The target was a GGDEF domain-containing protein from Klebsiella pneumoniae.

Target sequence: DLLRLSGMLLTVVGVYKIIERINLLYVDARSQSLKDELTQLPNRRFFIDTIREKSGHALGLMILDIDFFKKINDSWGHLVGDEVLFSLGKQLAKLTSEQVQPARIGGEAFAIIVDGLSE

Starting minibinder sequence: MLEETFERVLEIADEYVRRFNGDSDDDDDPEFRIHVILSSGRRATRFTFTNPEEARDSFAEILRQ

All structures were computer models, and the effects on binding were predicted from them rather than measured.

## Step 1: F6V and F20M

Two phenylalanines in the binder's first helix were replaced: F6, which lay against target M62, and F20, which rested on target I72 and W76. The double mutant was predicted to bind more weakly than the starting design, which remained the current lead. It could not be placed reliably on the target. Lost aromatic packing was a plausible cause, although either mutation could have been responsible.

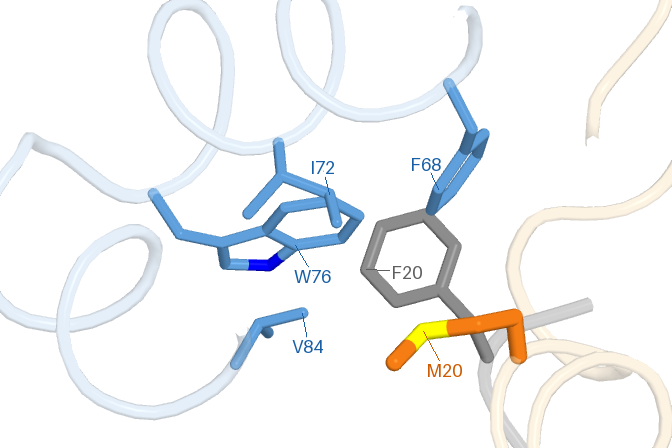
F20M near target F68, I72, W76 and V84, with the old side chain in gray, the new one in orange and target residues in blue. Here and below, any dashes link polar atoms that lie close in one sampled model; the text counts only contacts that most of the models share.

## Step 2: R19A and R33Y

Binder R19, in the helix, had no persistent target contact. R33, in the binder's first strand, made a backbone hydrogen bond with target D65 and a salt bridge with D67. Predicted binding was essentially unchanged, and neither mutation was kept. Y33 preserved the backbone bond and packed against D67, while binder S39 gained a hydrogen bond to the target's L59 backbone. The salt bridge therefore appeared replaceable.

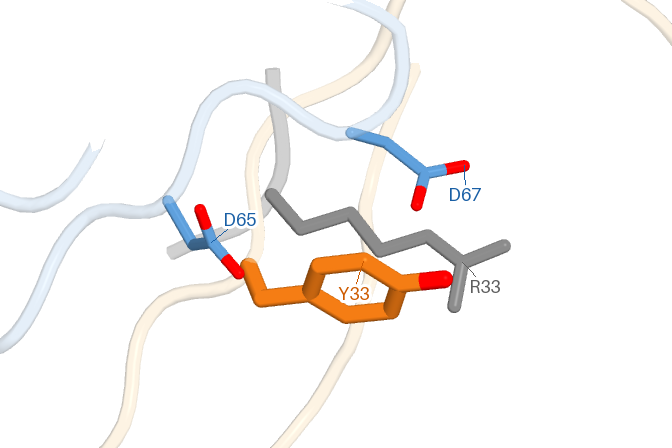
R33Y beside target D65 and D67.

## Step 3: F20A

Binder F20 alone was cut back to alanine, removing the ring that met target I72 and W76. Weaker binding was predicted, so the starting design was retained. No dependable bound arrangement emerged. A methyl group probably could not reach the hydrophobic patch that the ring had covered.

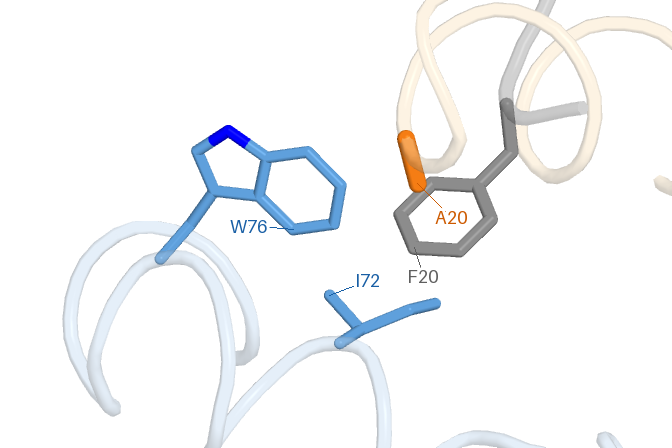
F20A with target I72 and W76.

## Step 4: E31R and S39R

Two arginines entered the binder's strand. E31 had paired through its backbone with target D67, bringing like charges close together, and S39 had paired with the backbone of target L59. This variant was predicted to bind far more tightly and became the current lead.

Both backbone pairings survived. R39 also packed against L59 and hydrogen-bonded to the backbone of target K54, and the helix contacts shifted, with binder F6 reaching target G60 and L61. Relief of charge repulsion at position 31 and the longer reach at position 39 could both have helped, but their shares could not be separated.

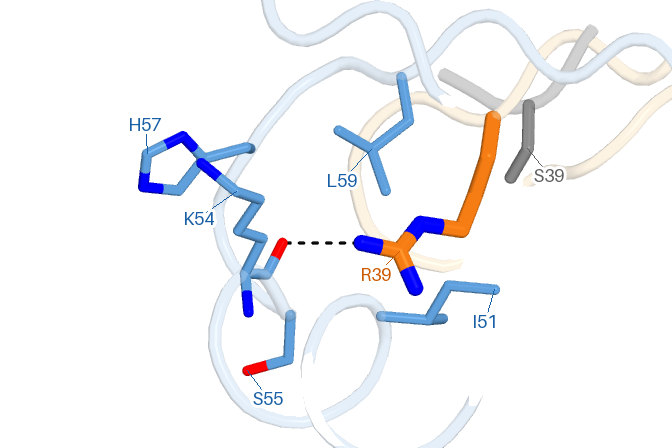
S39R among target I51, K54, S55, H57 and L59.

## Step 5: F32V and R33H

In the current lead's strand, F32 nestled against target L64, I66 and L88, while R33 formed a salt bridge with target D67. With both replaced, the binder was predicted to bind more weakly, and the pair was dropped. V32 reached only L64, and H33 exchanged the salt bridge for a hydrogen bond. Since position 33 had tolerated tyrosine, reduced hydrophobic packing at position 32 seemed the likelier cause.

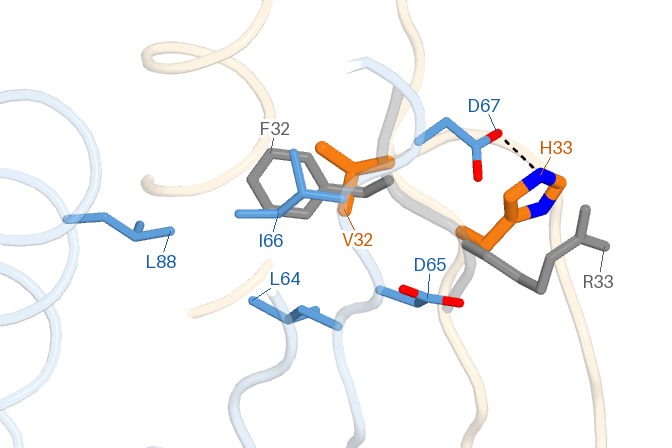
F32V and R33H with target L64, D65, I66, D67 and L88.

## Step 6: R8F and D29Y

Aromatic residues replaced binder R8, which leaned from the helix onto target L95, and loop residue D29, which formed a salt bridge with target K71. The prediction was for weaker binding, leaving the current lead in place. F8 contacted target K94 and L95, but Y29 only grazed D67, F68 and K71. The lost charge pair may have outweighed any added helix packing.

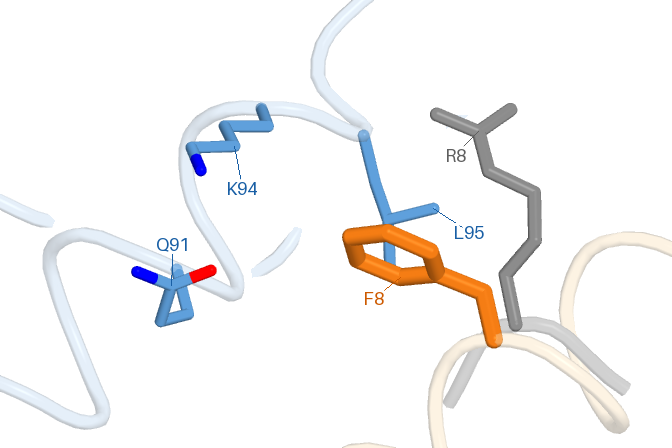
R8F near target Q91, K94 and L95.

## Step 7: F32H

Histidine was substituted for binder F32, the strand residue facing target L64, I66 and L88. This single mutant was predicted to bind far more weakly and was discarded. Its position on the target was uncertain. A smaller, polar ring was probably ill suited to aliphatic side chains that offered its nitrogens no hydrogen-bonding partners.

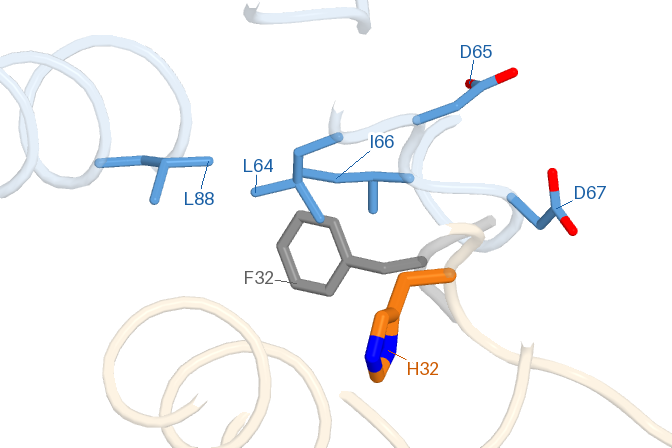
F32H with target L64, D65, I66, D67 and L88.

## Step 8: F32Y and I34R

Binder F32, against target L64, I66 and L88, gained a hydroxyl group, and nearby I34, against target M62 and L64, became arginine. Much weaker binding was predicted, and the current lead stood. Modelling gave no trustworthy complex. Both mutations put polar groups on the strand's hydrophobic face, where stripping away their water would likely have been costly.

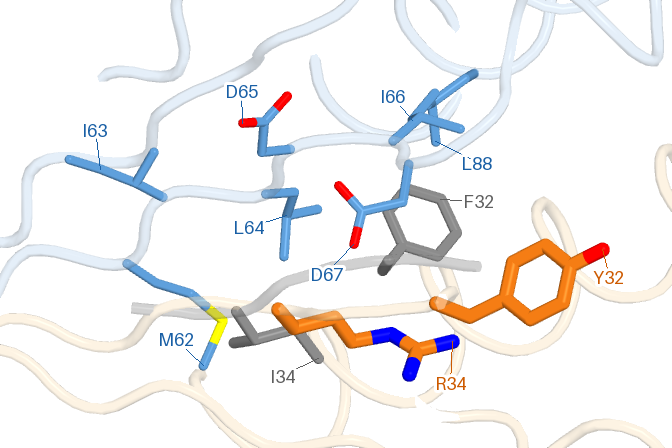
F32Y and I34R overlaid on the earlier design's pose, with target M62, I63, L64, D65, I66, D67 and L88.

## Step 9: L10F and F32L

Helix residue L10 of the binder, which touched target M62, swapped identities with F32, which touched target L64, I66 and L88. The resulting design was predicted to bind far more weakly and was not kept. F10 made no lasting target contact, and L32 met only I66. Both positions had stayed hydrophobic, suggesting that shape also mattered at one or both.

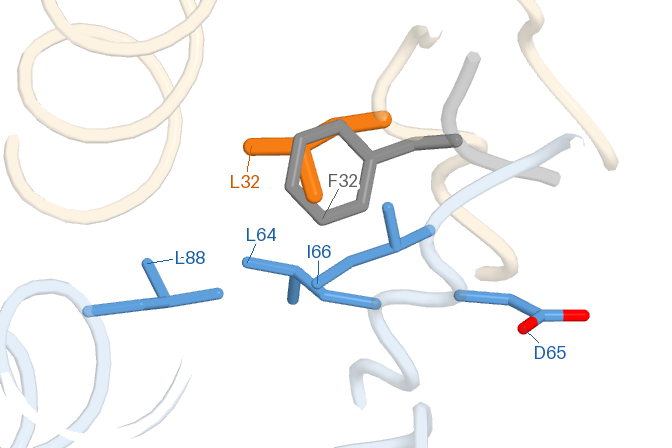
F32L beside target L64, D65, I66 and L88.

## Step 10: P30M

P30, in the binder loop just before the strand, sat against target K71 and I72. With methionine there, the design was predicted to bind more tightly, and it became the current lead. M30 packed on target I66 and I72. Elsewhere, binder V9 gained contact with target L92, while binder F20 lost I72. The longer, flexible side chain probably extended the strand's hydrophobic face, though freeing the backbone from proline may also have helped.

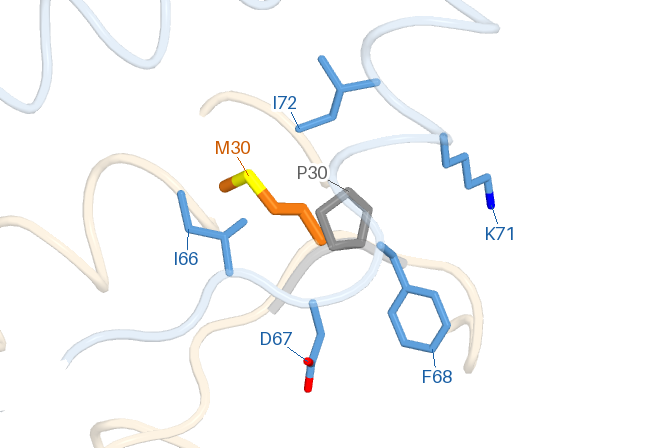
P30M among target I66, D67, F68, K71 and I72.

## Step 11: L2T and F32I

Binder L2, at the start of the helix, lay on target G60, V114 and L117, and F32 still faced target L64, I66 and L88. Mutating both gave tighter predicted binding, and this variant was carried forward as the current lead.

T2 only brushed the target, and I32 kept L64 and I66 but not L88. Hydrogen bonds from binder Y16 to the target's L88 backbone and from binder H35 to target D65 also disappeared, so the contacts did not explain the gain. Isoleucine's preference for β-strands was one possible contribution, but neither mutation was tested alone.

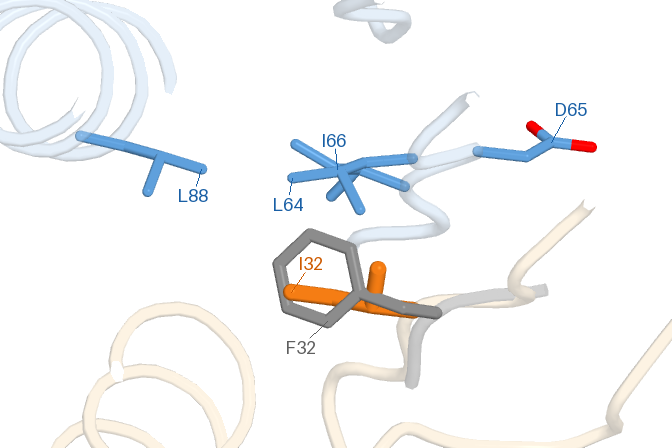
F32I with target L64, D65, I66 and L88.

## Step 12: Y16V

Valine replaced Y16 of the binder helix, which packed along target S87, L88 and Q91 and hydrogen-bonded to the side chain and backbone of S87. The mutant was predicted to bind far more weakly and was set aside. No reliable placement was found. Valine was presumably too short to span the gap to the target helix.

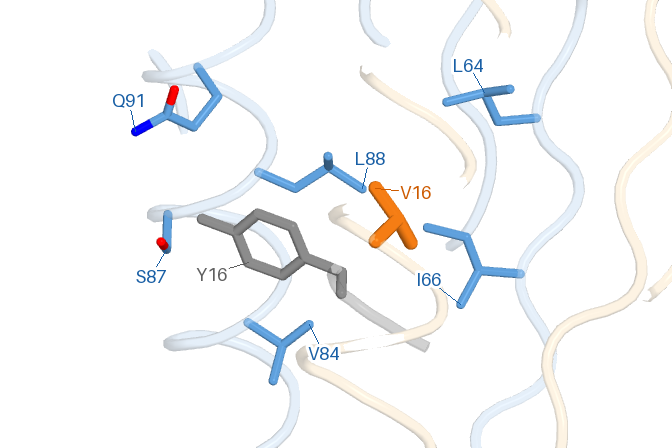
Y16V superimposed on the earlier design's pose, with target L64, I66, V84, S87, L88 and Q91.

## Step 13: Y16V and V36I

The same replacement of binder Y16, the partner of target S87, L88 and Q91, was combined with enlargement of strand residue V36, which touched target M62. Predicted binding was again far weaker than for the current lead, which was retained. The bound arrangement remained uncertain, and an extra carbon at position 36 evidently did not make up for the missing ring.

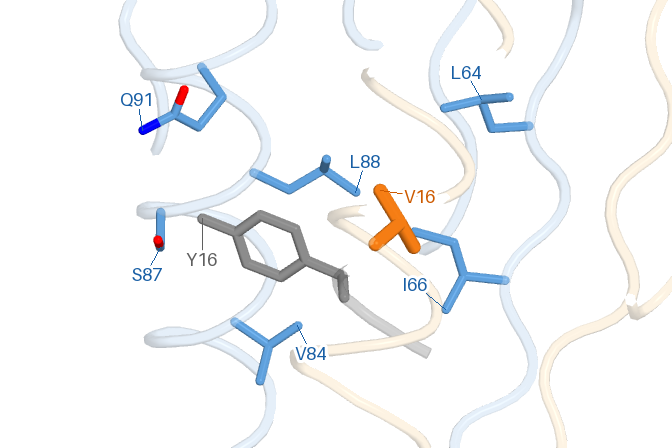
Y16V of the double mutant, laid onto the earlier design's pose, with target L64, I66, V84, S87, L88 and Q91.

## Step 14: R39F

In the binder's strand, R39 contacted target S55 and L59 and hydrogen-bonded to the backbone of K54. The phenylalanine variant was predicted to bind much more weakly and was rejected. F39 kept the backbone pairing with L59 and packed on target L59 and L61, but lost K54 and S55. The salt bridge from binder D29 to target K71 also gave way to one from binder D28. Bulk alone seemed insufficient at position 39, where arginine could donate a hydrogen bond.

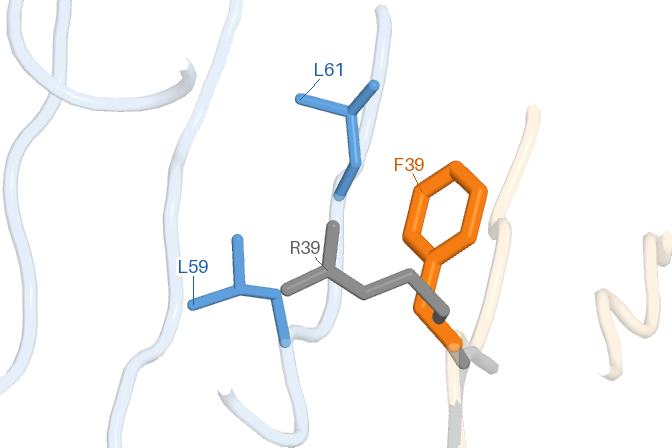
R39F with target L59 and L61, the old binder overlaid on the new pose.

## Step 15: F6W and I32V

Binder F6, which covered target G60, L61, M62 and V114, was enlarged, and I32, on target L64 and I66, was shortened. Together the mutations weakened predicted binding, so neither was adopted. W6 retained only M62 and neighbouring helix contacts rearranged, whereas V32 kept the same partners. This pointed to a poor fit for the larger ring, without excluding a cost from valine.

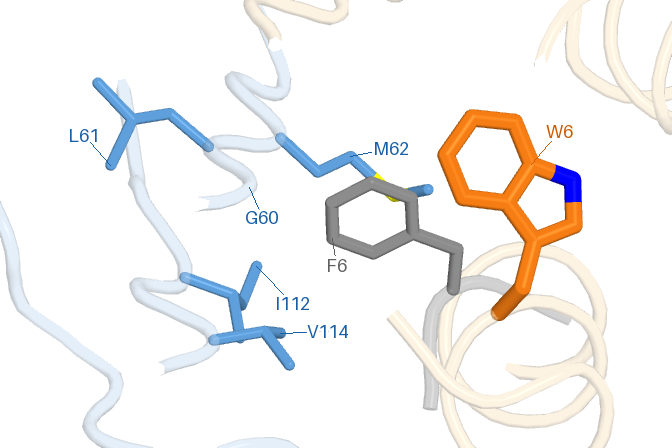
F6W among target G60, L61, M62, I112 and V114.

## Step 16: V9T and D28K

V9 of the binder helix was surrounded by target M62, L64, L92 and I112, while loop residue D28 only skimmed target F68 through K71. The variant was predicted to bind far more weakly, and the current lead was unchanged. It had no well-defined position on the target. Threonine may have buried a hydroxyl in a nonpolar pocket, and K28 may have been repelled by target K70 and K71.

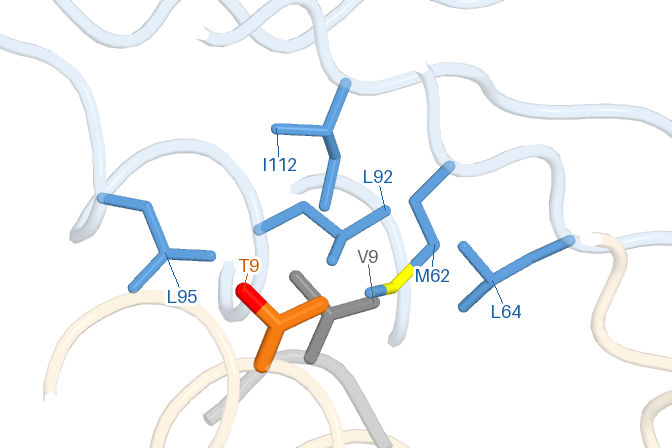
V9T with target M62, L64, L92, L95 and I112.

## Step 17: M30R and I34V

These mutations affected binder M30, which reached from the loop to target I66 and F68, and strand residue I34, which lay on target M62. A large loss of binding was predicted, and both were dropped. The complex could not be modelled with confidence. A positive charge near target K70 and K71, thinner packing on M62, or both could have been responsible.

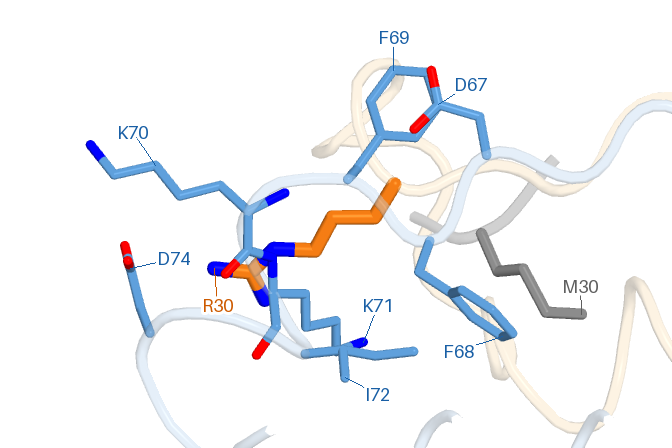
M30R overlaid on the earlier design's pose, with target D67, F68, F69, K70, K71, I72 and D74.

## Step 18: V9A and I32T

Alanine replaced binder V9 amid target M62, L64, L92 and I112, and threonine replaced binder I32 beside target L64 and I66. Relative to the current lead, this design was predicted to bind far more weakly and was not retained. No convincing binding mode emerged. A cavity at position 9 and added polarity at position 32 were both plausible causes.

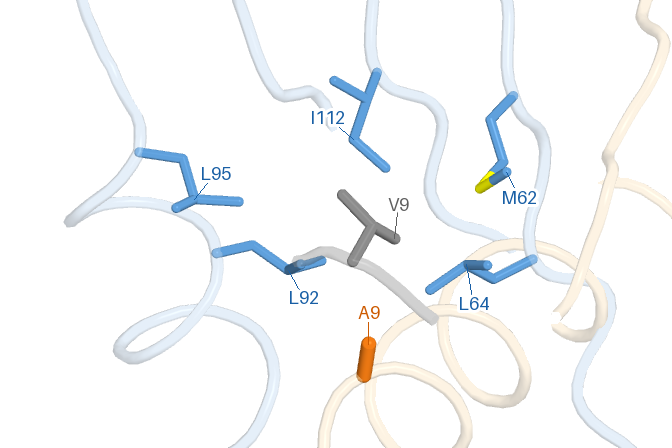
V9A superimposed on the earlier design's pose, with target M62, L64, L92, L95 and I112.

## Step 19: M1E and Y16F

The binder's terminal M1 made only glancing contact with target Q99 and V114, whereas Y16 packed on the target helix and hydrogen-bonded to S87. The double mutant was predicted to bind about as tightly as the current lead, which was kept. E1 remained marginal, and F16 lay against target V84, S87 and L88 without the hydrogen bonds. Set beside Y16V, this suggested that the ring mattered more than its hydroxyl.

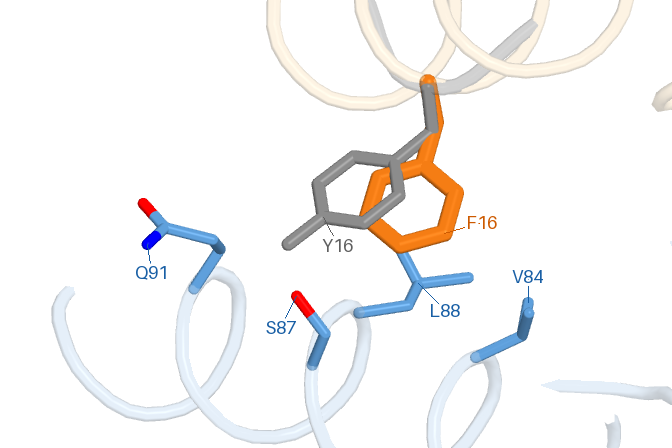
Y16F beside target V84, S87, L88 and Q91.

## The final design and what the predictions favored

The best design came from step 11. It carried L2T, P30M, E31R, F32I and S39R and was predicted to bind far more tightly than the starting design, through a confidently modelled interface.

Final sequence: MTEETFERVLEIADEYVRRFNGDSDDDDDMRIRIHVILRSGRRATRFTFTNPEEARDSFAEILRQ

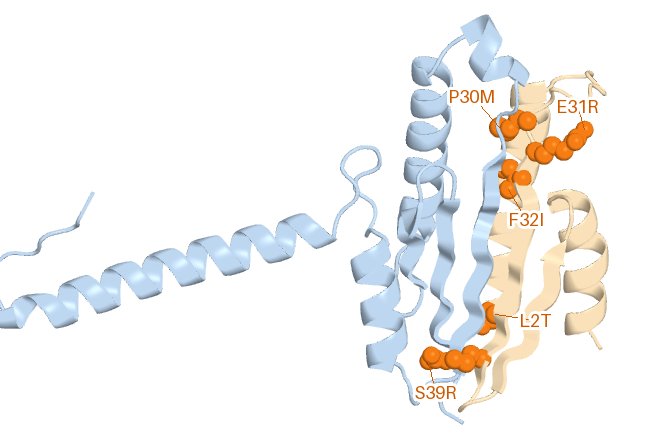
The whole final complex, with the target in pale blue, the binder in pale orange and side chains that differ from the start as orange spheres.

The predictions favored a binder strand whose residues 31, 33, 35, 37 and 39 paired with the backbone of target D67, D65, I63, L61 and L59, respectively. Arginine suited position 39, where it reached the target's K54 backbone, and replacing the acid at position 31 was part of the same large gain. Hydrophobic M30, I32, I34 and V36 covered target M62, L64, I66 and F68. From the binder helix, the favored side chains were phenylalanine at positions 6 and 20, valine at 9 and an aromatic ring at 16. Positions 1, 19 and 33 appeared more tolerant.

The predictions disfavored polar or charged residues at binder positions 9, 30, 32 and 34, although only position 32 was tested this way in isolation. They also argued against small side chains at 16 and 20, and against trading the hydrogen-bonding arginine at 39 for a purely hydrophobic ring.